Client: The target is a DUF2750 domain-containing protein from Gammaproteobacteria, with this sequence: MTDTNPPSADFMAQVQATQTLWALQDQASEGWVVLDSINFENADVMPVWSSIELAKSHCVDEWKDYVPMSISLADWLEFWVEDLAEDNVLIGVEWRDGGEYIELELVEFSQMVAKLETL

The starting binder is a nanobody: EVQLVESGGGLVQPGGSLRLSCAASGFVFALFLMSWVRQAPGKGLEWVATIGGILGRIDYVDSVKGRFTISRDNAKKSLYLQMNSLRAEDTAVYYCAKMSSRTREIVSRGQGTLVTVSS

Predicted structure:
Amino acid sequence: MTDTNPPSADFMAQVQATQTLWALQDQASEGWVVLDSINFENADVMPVWSSIELAKSHCVDEWKDYVPMSISLADWLEFWVEDLAEDNVLIGVEWRDGGEYIELELVEFSQMVAKLETL
Amino acid sequence: EVQLVESGGGLVQPGGSLRLSCAASGFVFALFLMSWVRQAPGKGLEWVATIGGILGRIDYVDSVKGRFTISRDNAKKSLYLQMNSLRAEDTAVYYCAKMSSRTREIVSRGQGTLVTVSS
């Protein structure tokens, strides 16, 4: 069941406390990792996590050469949103393989987490 | 593609007011840093005011602080400049500009609207 509701309370609380989002970086290209959307054809998803531990847990097997990449909430809102808008990507919140996770539009995700910056 | 169409310019006496509008299309307006810039006759472009996308941060060139107000309506994809207490030195063609936060450069601008402040 796909859910269009906001990210979980646990995700929001962790991001508020740390002021940080976590993604994956391909060290060779220095680019951020995106995946195919499970909900929409021809859409890319940028996986993001609330902690380095969650992001790092995926850096195994075929993803062993990816590394966790921290993105401060301020940098996300000022710079990353513009960069990602050109790529037309969705945000996979607390992404996990083979399970349910929330895919949000970039603007919706960013507006929700912007509220956390001002605590 | 990207289109920015300014309107609202005209002839006004010193001390008067004008409200400029800009209709935007062809990009996700809500996400982008937007500016008003102007060009007086025979001069180069001068930055006037900037308003952020998600964060909404506003900044003005010193010469217009307290007199001009930049605003946006993301639902209408519109940018505005309320100009009060106009002076002769405000005479210029005013342009609506889509900005890059990373480079601080104009990515796109419209054809402009002429503001003439004259007795």

What is the site like?

Consultant: It is mostly helical, formed by target residues 77 to 86 and parts of 106 to 114, with E117 and L119 in a loop. Acidic and hydrophobic side chains lie side by side. Numbering is sequential along each chain, with no antibody scheme. Every structure and binding effect we discuss is computed rather than measured.

Client: How does I54F/S100H/V107T do?

Consultant: These binder substitutions sit in CDR2 (54) and CDR3 (100 and 107). The start has no reliable placement on the target, so their original contacts are unknown. The mutant is a poorer predicted binder, leaving the start as the working design. It cannot be placed reliably either, so contacts offer no explanation.

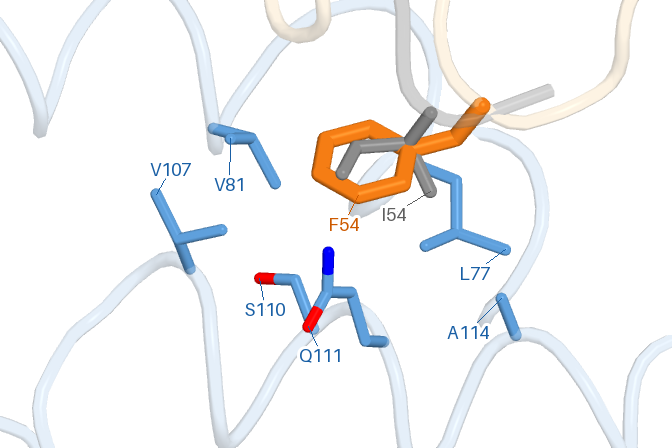
Binder substitution I54F, old side chain gray and new orange, with target residues including L77, V81 and S110 in blue. These views use one predicted model apiece and draw its polar contacts as dashes; the description keeps to bonds found in a majority of the models.

Client: What about I54L alone?

Consultant: This swaps the same CDR2 isoleucine, contacts unknown, for its isomer. The result is a far better predicted binder and becomes the working design. It has a credible pose, with L54 resting against target L77 and S110. Leucine branches farther from the backbone, so the gain probably comes from shape.

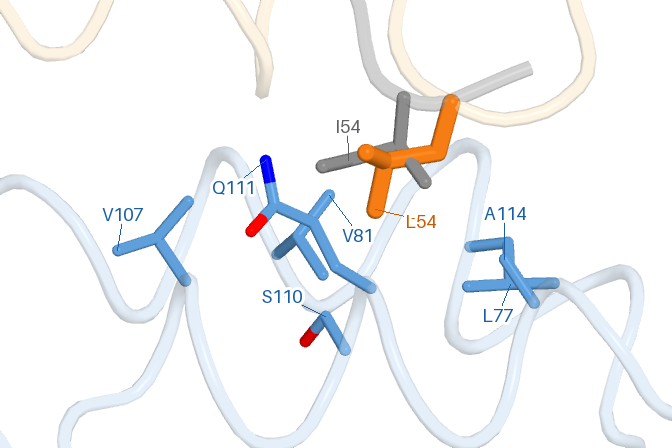
I54L with target L77, V81, V107, S110, Q111 and A114.

Client: And L33D/L55V/S100R?

Consultant: In CDR1, the L33 backbone hydrogen-bonds to target E82. L55 in CDR2 lies against target L77 and E117, while S100 grazes E82. This mutant is a far poorer predicted binder, with no dependable pose. Aspartate may be repelled by the acidic helix, but its effect cannot be separated from the others.

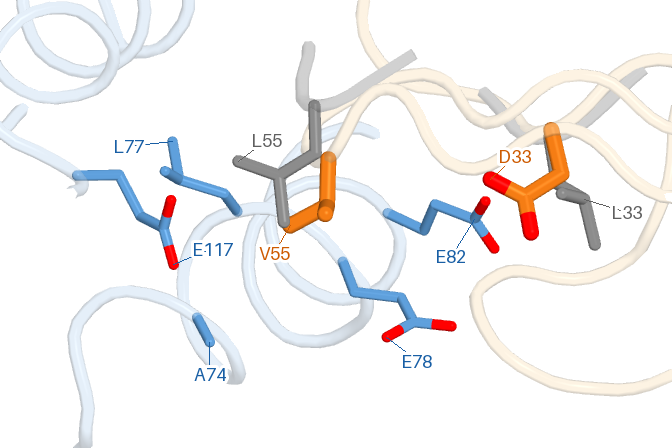
L55V and L33D, laid onto the earlier pose, with target L77, E78, E82 and E117.

Client: What does R57L do?

Consultant: R57 in CDR2 forms a salt bridge with target E117 and a hydrogen bond to the backbone of target L119. Leucine makes a far poorer predicted binder, and the placement becomes uncertain. Its side chain can supply neither polar interaction, which likely explains the loss.

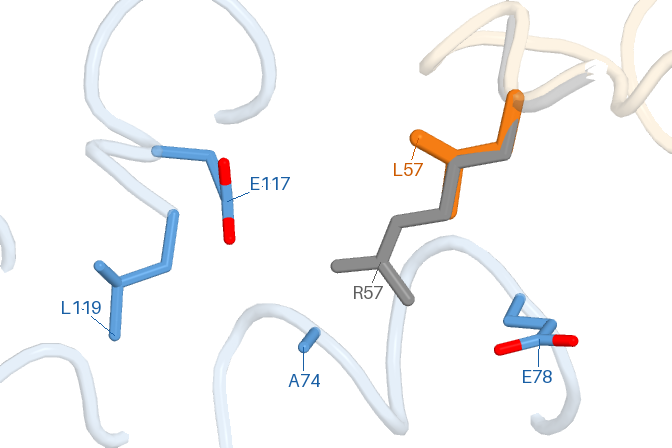
R57L, laid onto the earlier pose, with target A74, E78, E117 and L119.

Client: How about A30N/S100K/R102V?

Consultant: A30 in CDR1 lightly contacts target V107 and Q111, and S100 brushes target E82. R102 in CDR3 lies against target F79 and D83, forming a salt bridge with the latter. The combination is a far poorer predicted binder that cannot be docked with confidence. Losing the bridge is a plausible cause, as is crowding at either small residue.

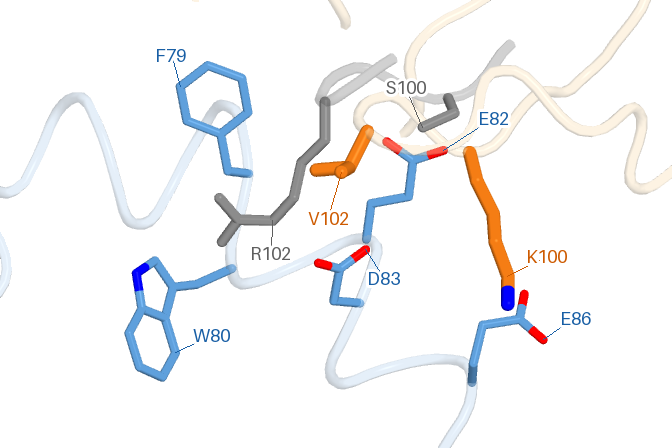
R102V and S100K with target F79, W80, E82, D83 and E86.

Client: What happens with R104Y?

Consultant: R104 in CDR3 makes a salt bridge with target E78. The mutant is a poorer predicted binder. Tyrosine only skims E78, and binder R102 loses its packing against target D83. A bulky neutral ring may unsettle the loop while offering little in place of the charge pair.

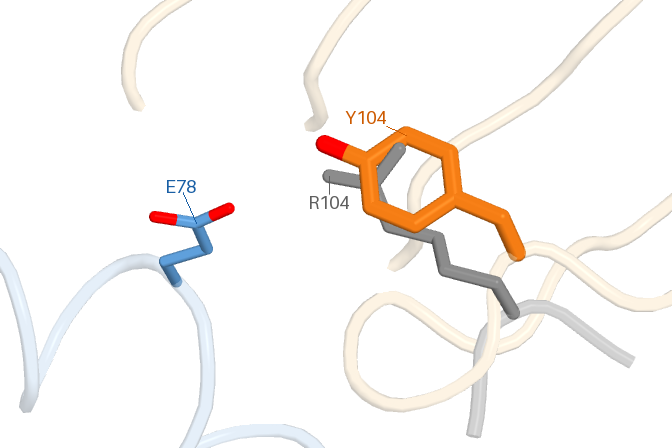
R104Y with target E78.

Client: And A30R/F32L/R102D?

Consultant: A30 sits at the edge of target V107 and Q111, F32 in CDR1 presses against target E82 and A85, and R102 engages target F79 and D83. Together these substitutions give a far poorer predicted binder with no trustworthy pose. Aspartate facing D83 could turn attraction into repulsion, though the CDR1 changes may contribute too.

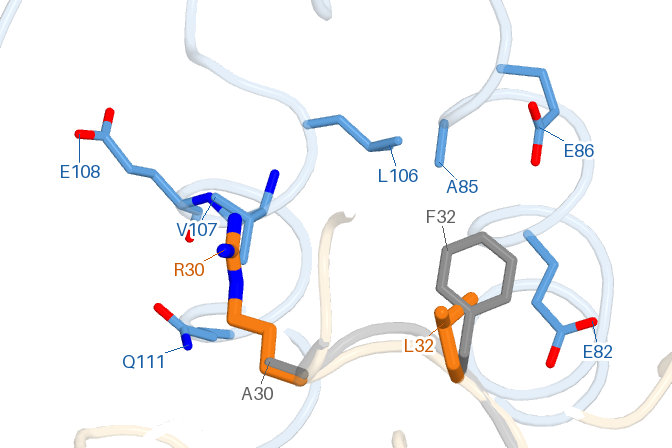
F32L and A30R, laid onto the earlier pose, with target E82, A85, V107 and Q111.

Client: What of F32I/L33K/S101P?

Consultant: F32 covers target E82 and A85, and the L33 backbone bonds to E82. S101 in CDR3 nestles against target E78 and F79, hydrogen-bonding to the E78 backbone and, through both side chain and backbone, to E82. This is a far poorer predicted binder, and its pose is unresolved. Proline lacks both serine's hydroxyl and its backbone NH, making it a suspect, although nothing here isolates it.

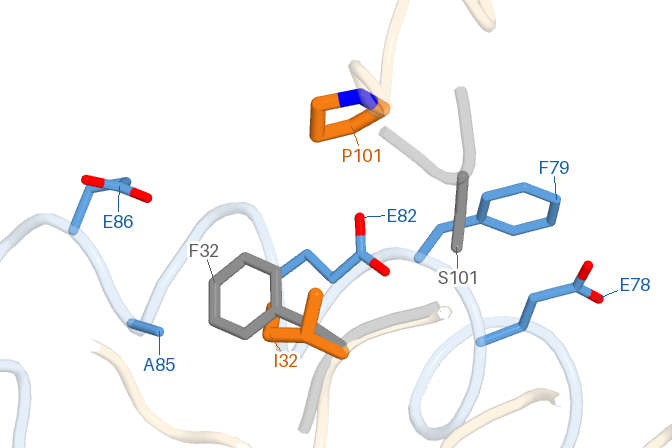
S101P and F32I, laid onto the earlier pose, with target E78, F79, E82 and A85.

Client: How does V28E/L55N/R104G fare?

Consultant: V28 in CDR1 rests on target V107, L55 on target L77 and E117, and R104 pairs with target E78. The mutant is a better predicted binder, so all three substitutions join I54L in the working design.

E28 still lies against target V107, N55 only grazes E78 and E117, and G104 makes no lasting contact. Binder R57 also loses its bond to the target L119 backbone. These contacts do not explain the gain, and no single substitution can take credit.

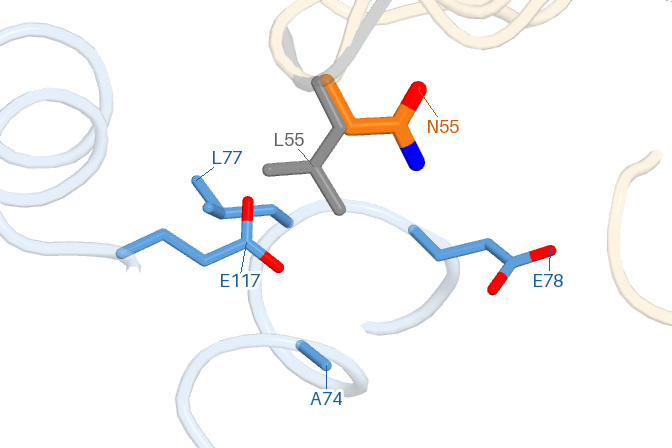
L55N with target A74, L77, E78 and E117.

Client: What does R102Y do?

Consultant: In the working design, R102 leans on target F79 and forms a salt bridge with D83. Tyrosine yields a far poorer predicted binder. It packs against both residues and hydrogen-bonds to D83 and the F79 backbone, but the salt bridge is gone, as is the backbone bond from binder L33 to target E82. Neutral contacts apparently cannot replace the positive charge here.

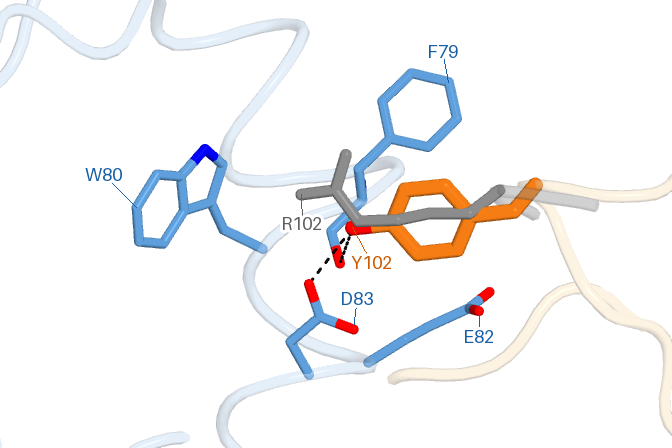
R102Y with target F79, W80, E82 and D83.

Client: And S100T?

Consultant: S100 has only a glancing contact with target E82. With threonine, the design is a far poorer predicted binder and has no reliable placement. That faint contact hardly explains it. Perhaps the extra methyl group distorts CDR3 just ahead of S101 and R102.

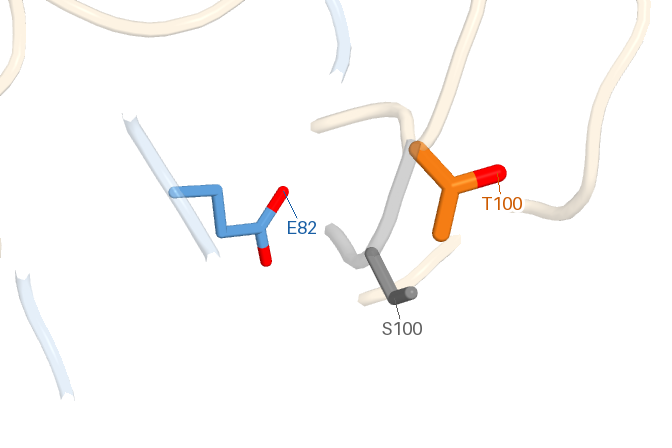
S100T with target E82.

Client: What about R57A?

Consultant: The salt bridge from R57 goes to target E78 in this working design. The alanine mutant is a far poorer predicted binder, without a settled pose. Taken with R57L, this suggests that the position needs a long, positive side chain to reach a target glutamate.

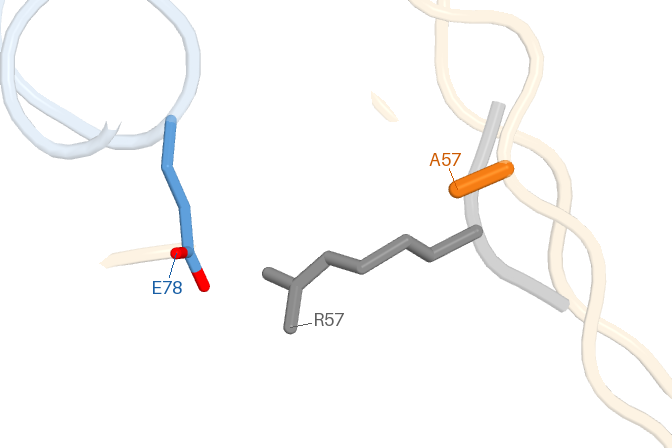
R57A with target E78.

Client: How does A30N do by itself?

Consultant: A30 just reaches target Q111. Asparagine there makes a far poorer predicted binder. N30 brushes target V107 and Q111, so the contacts change too little to explain the result. A larger polar residue might disturb CDR1, or shed water without gaining a hydrogen bond.

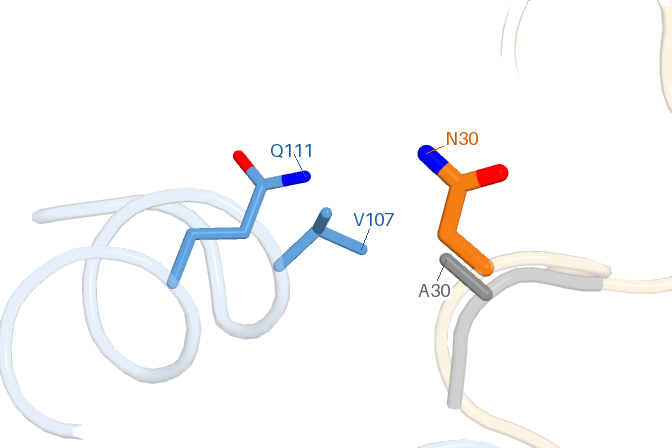
A30N with target V107 and Q111.

Client: What happens with E28R/F32Y/L54Q?

Consultant: E28 lies against target V107, F32 against target E82 and A85, and L54 against target L77 and S110. The outcome is a far poorer predicted binder whose position on the target is unclear. Polar glutamine may suit L77 badly, but the charge reversal or the added hydroxyl could also be responsible.

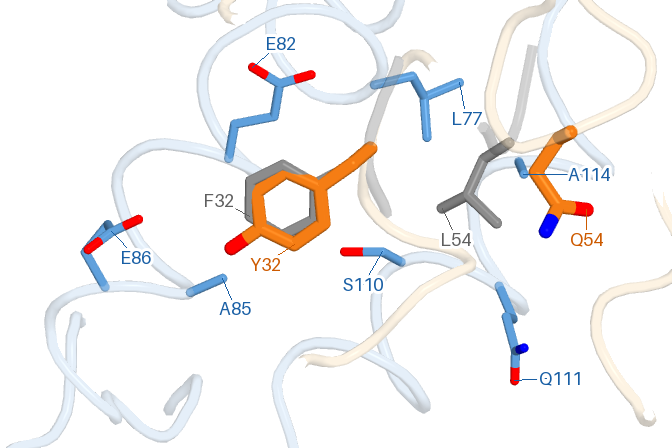
L54Q and F32Y, laid onto the earlier pose, with target L77, E82, A85 and S110.

Client: And L31G/F32H/R57S?

Consultant: L31 in CDR1 sits on a hydrophobic patch of target V81, L106 and V107. F32 meets target E82 and A85, and R57 pairs with target E78. This mutant is a far poorer predicted binder and lacks a convincing pose. Removing R57 may be enough, judging by its single substitutions, and glycine also takes away the side chain covering the patch.

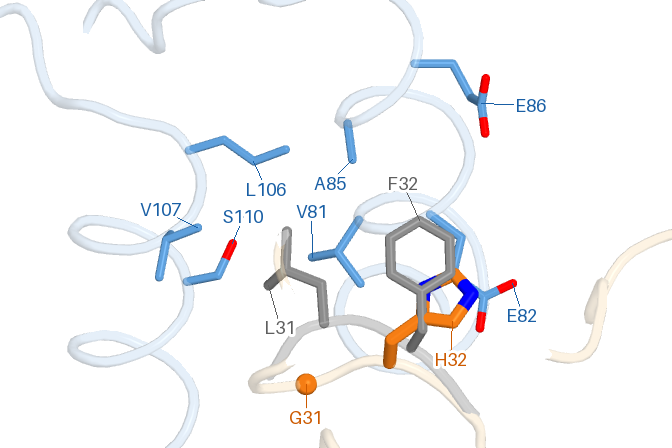
L31G and F32H, laid onto the earlier pose, with target V81, E82, A85, L106 and V107.

Client: What does L33K do alone?

Consultant: L33 contacts the target through its backbone hydrogen bond to E82. Lysine gives a better predicted binder and enters the working design. K33 keeps that bond and adds a salt bridge to target E78, the likely source of the gain. The loss with F32I/L33K/S101P therefore probably comes from the other substitutions, although the background differs.

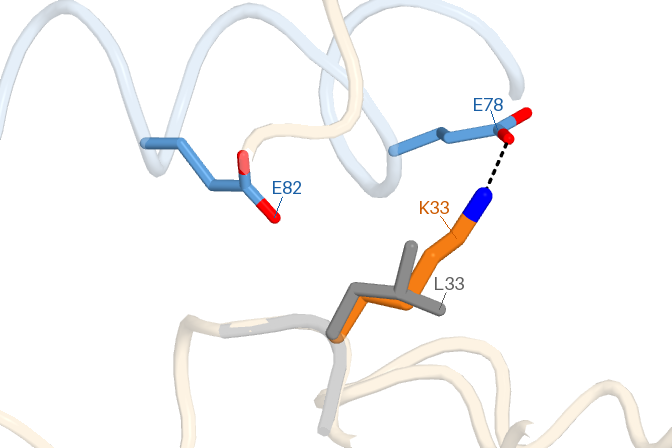
L33K with target E78 and E82.

Client: How about S101N?

Consultant: S101 tucks against target E78 and F79, with hydrogen bonds to the E78 backbone and to E82. The mutant is a far poorer predicted binder. N101 retains the E78 backbone bond and the F79 contact but loses the bonds to E82, and binder R102 no longer rests on F79. Asparagine seems too large to reproduce serine's geometry.

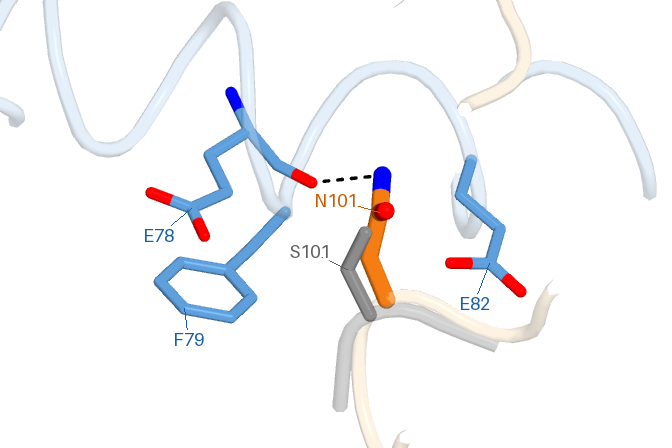
S101N with target E78, F79 and E82.

Client: Which design is best overall?

Consultant: The one carrying V28E/L33K/I54L/L55N/R104G. It is a far better predicted binder than the start, with a confidently modelled interface. Its sequence is: EVQLVESGGGLVQPGGSLRLSCAASGFEFALFKMSWVRQAPGKGLEWVATIGGLNGRIDYVDSVKGRFTISRDNAKKSLYLQMNSLRAEDTAVYYCAKMSSRTGEIVSRGQGTLVTVSS

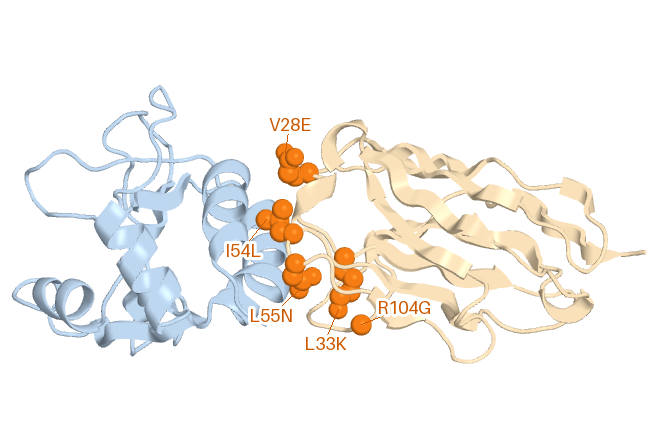
The whole final complex, target pale blue and binder pale orange, with side chains that differ from the start as orange spheres.

Client: So what does this target want from a binder?

Consultant: The predictions favor long, positive side chains facing its acidic residues: binder K33 at target E78, R102 at D83 and F79, and R57 at E117, its partner in the final design. They also favor a small hydrogen-bonding residue at binder 101, where serine joins the K33 backbone in holding target E82.

Hydrophobic packing completes the modelled interface. Binder L54 meets target L77, S110 and Q111, and is strongly preferred over isoleucine. Binder L31 covers target V81, L106 and V107, and F32 covers E82 and A85, while E28 also leans on V107. Positions 28, 31 and 32 change only in combinations, so their individual needs are less certain.

The predictions argue against removing the charge at binder 57 or 102, and against enlarging A30, S100 or S101, even where the existing contact looks slight. Positive charge is not needed everywhere, since R104 is absent from the best design. It is favored where it reaches a target carboxylate and leaves the neighboring small residues and packing intact.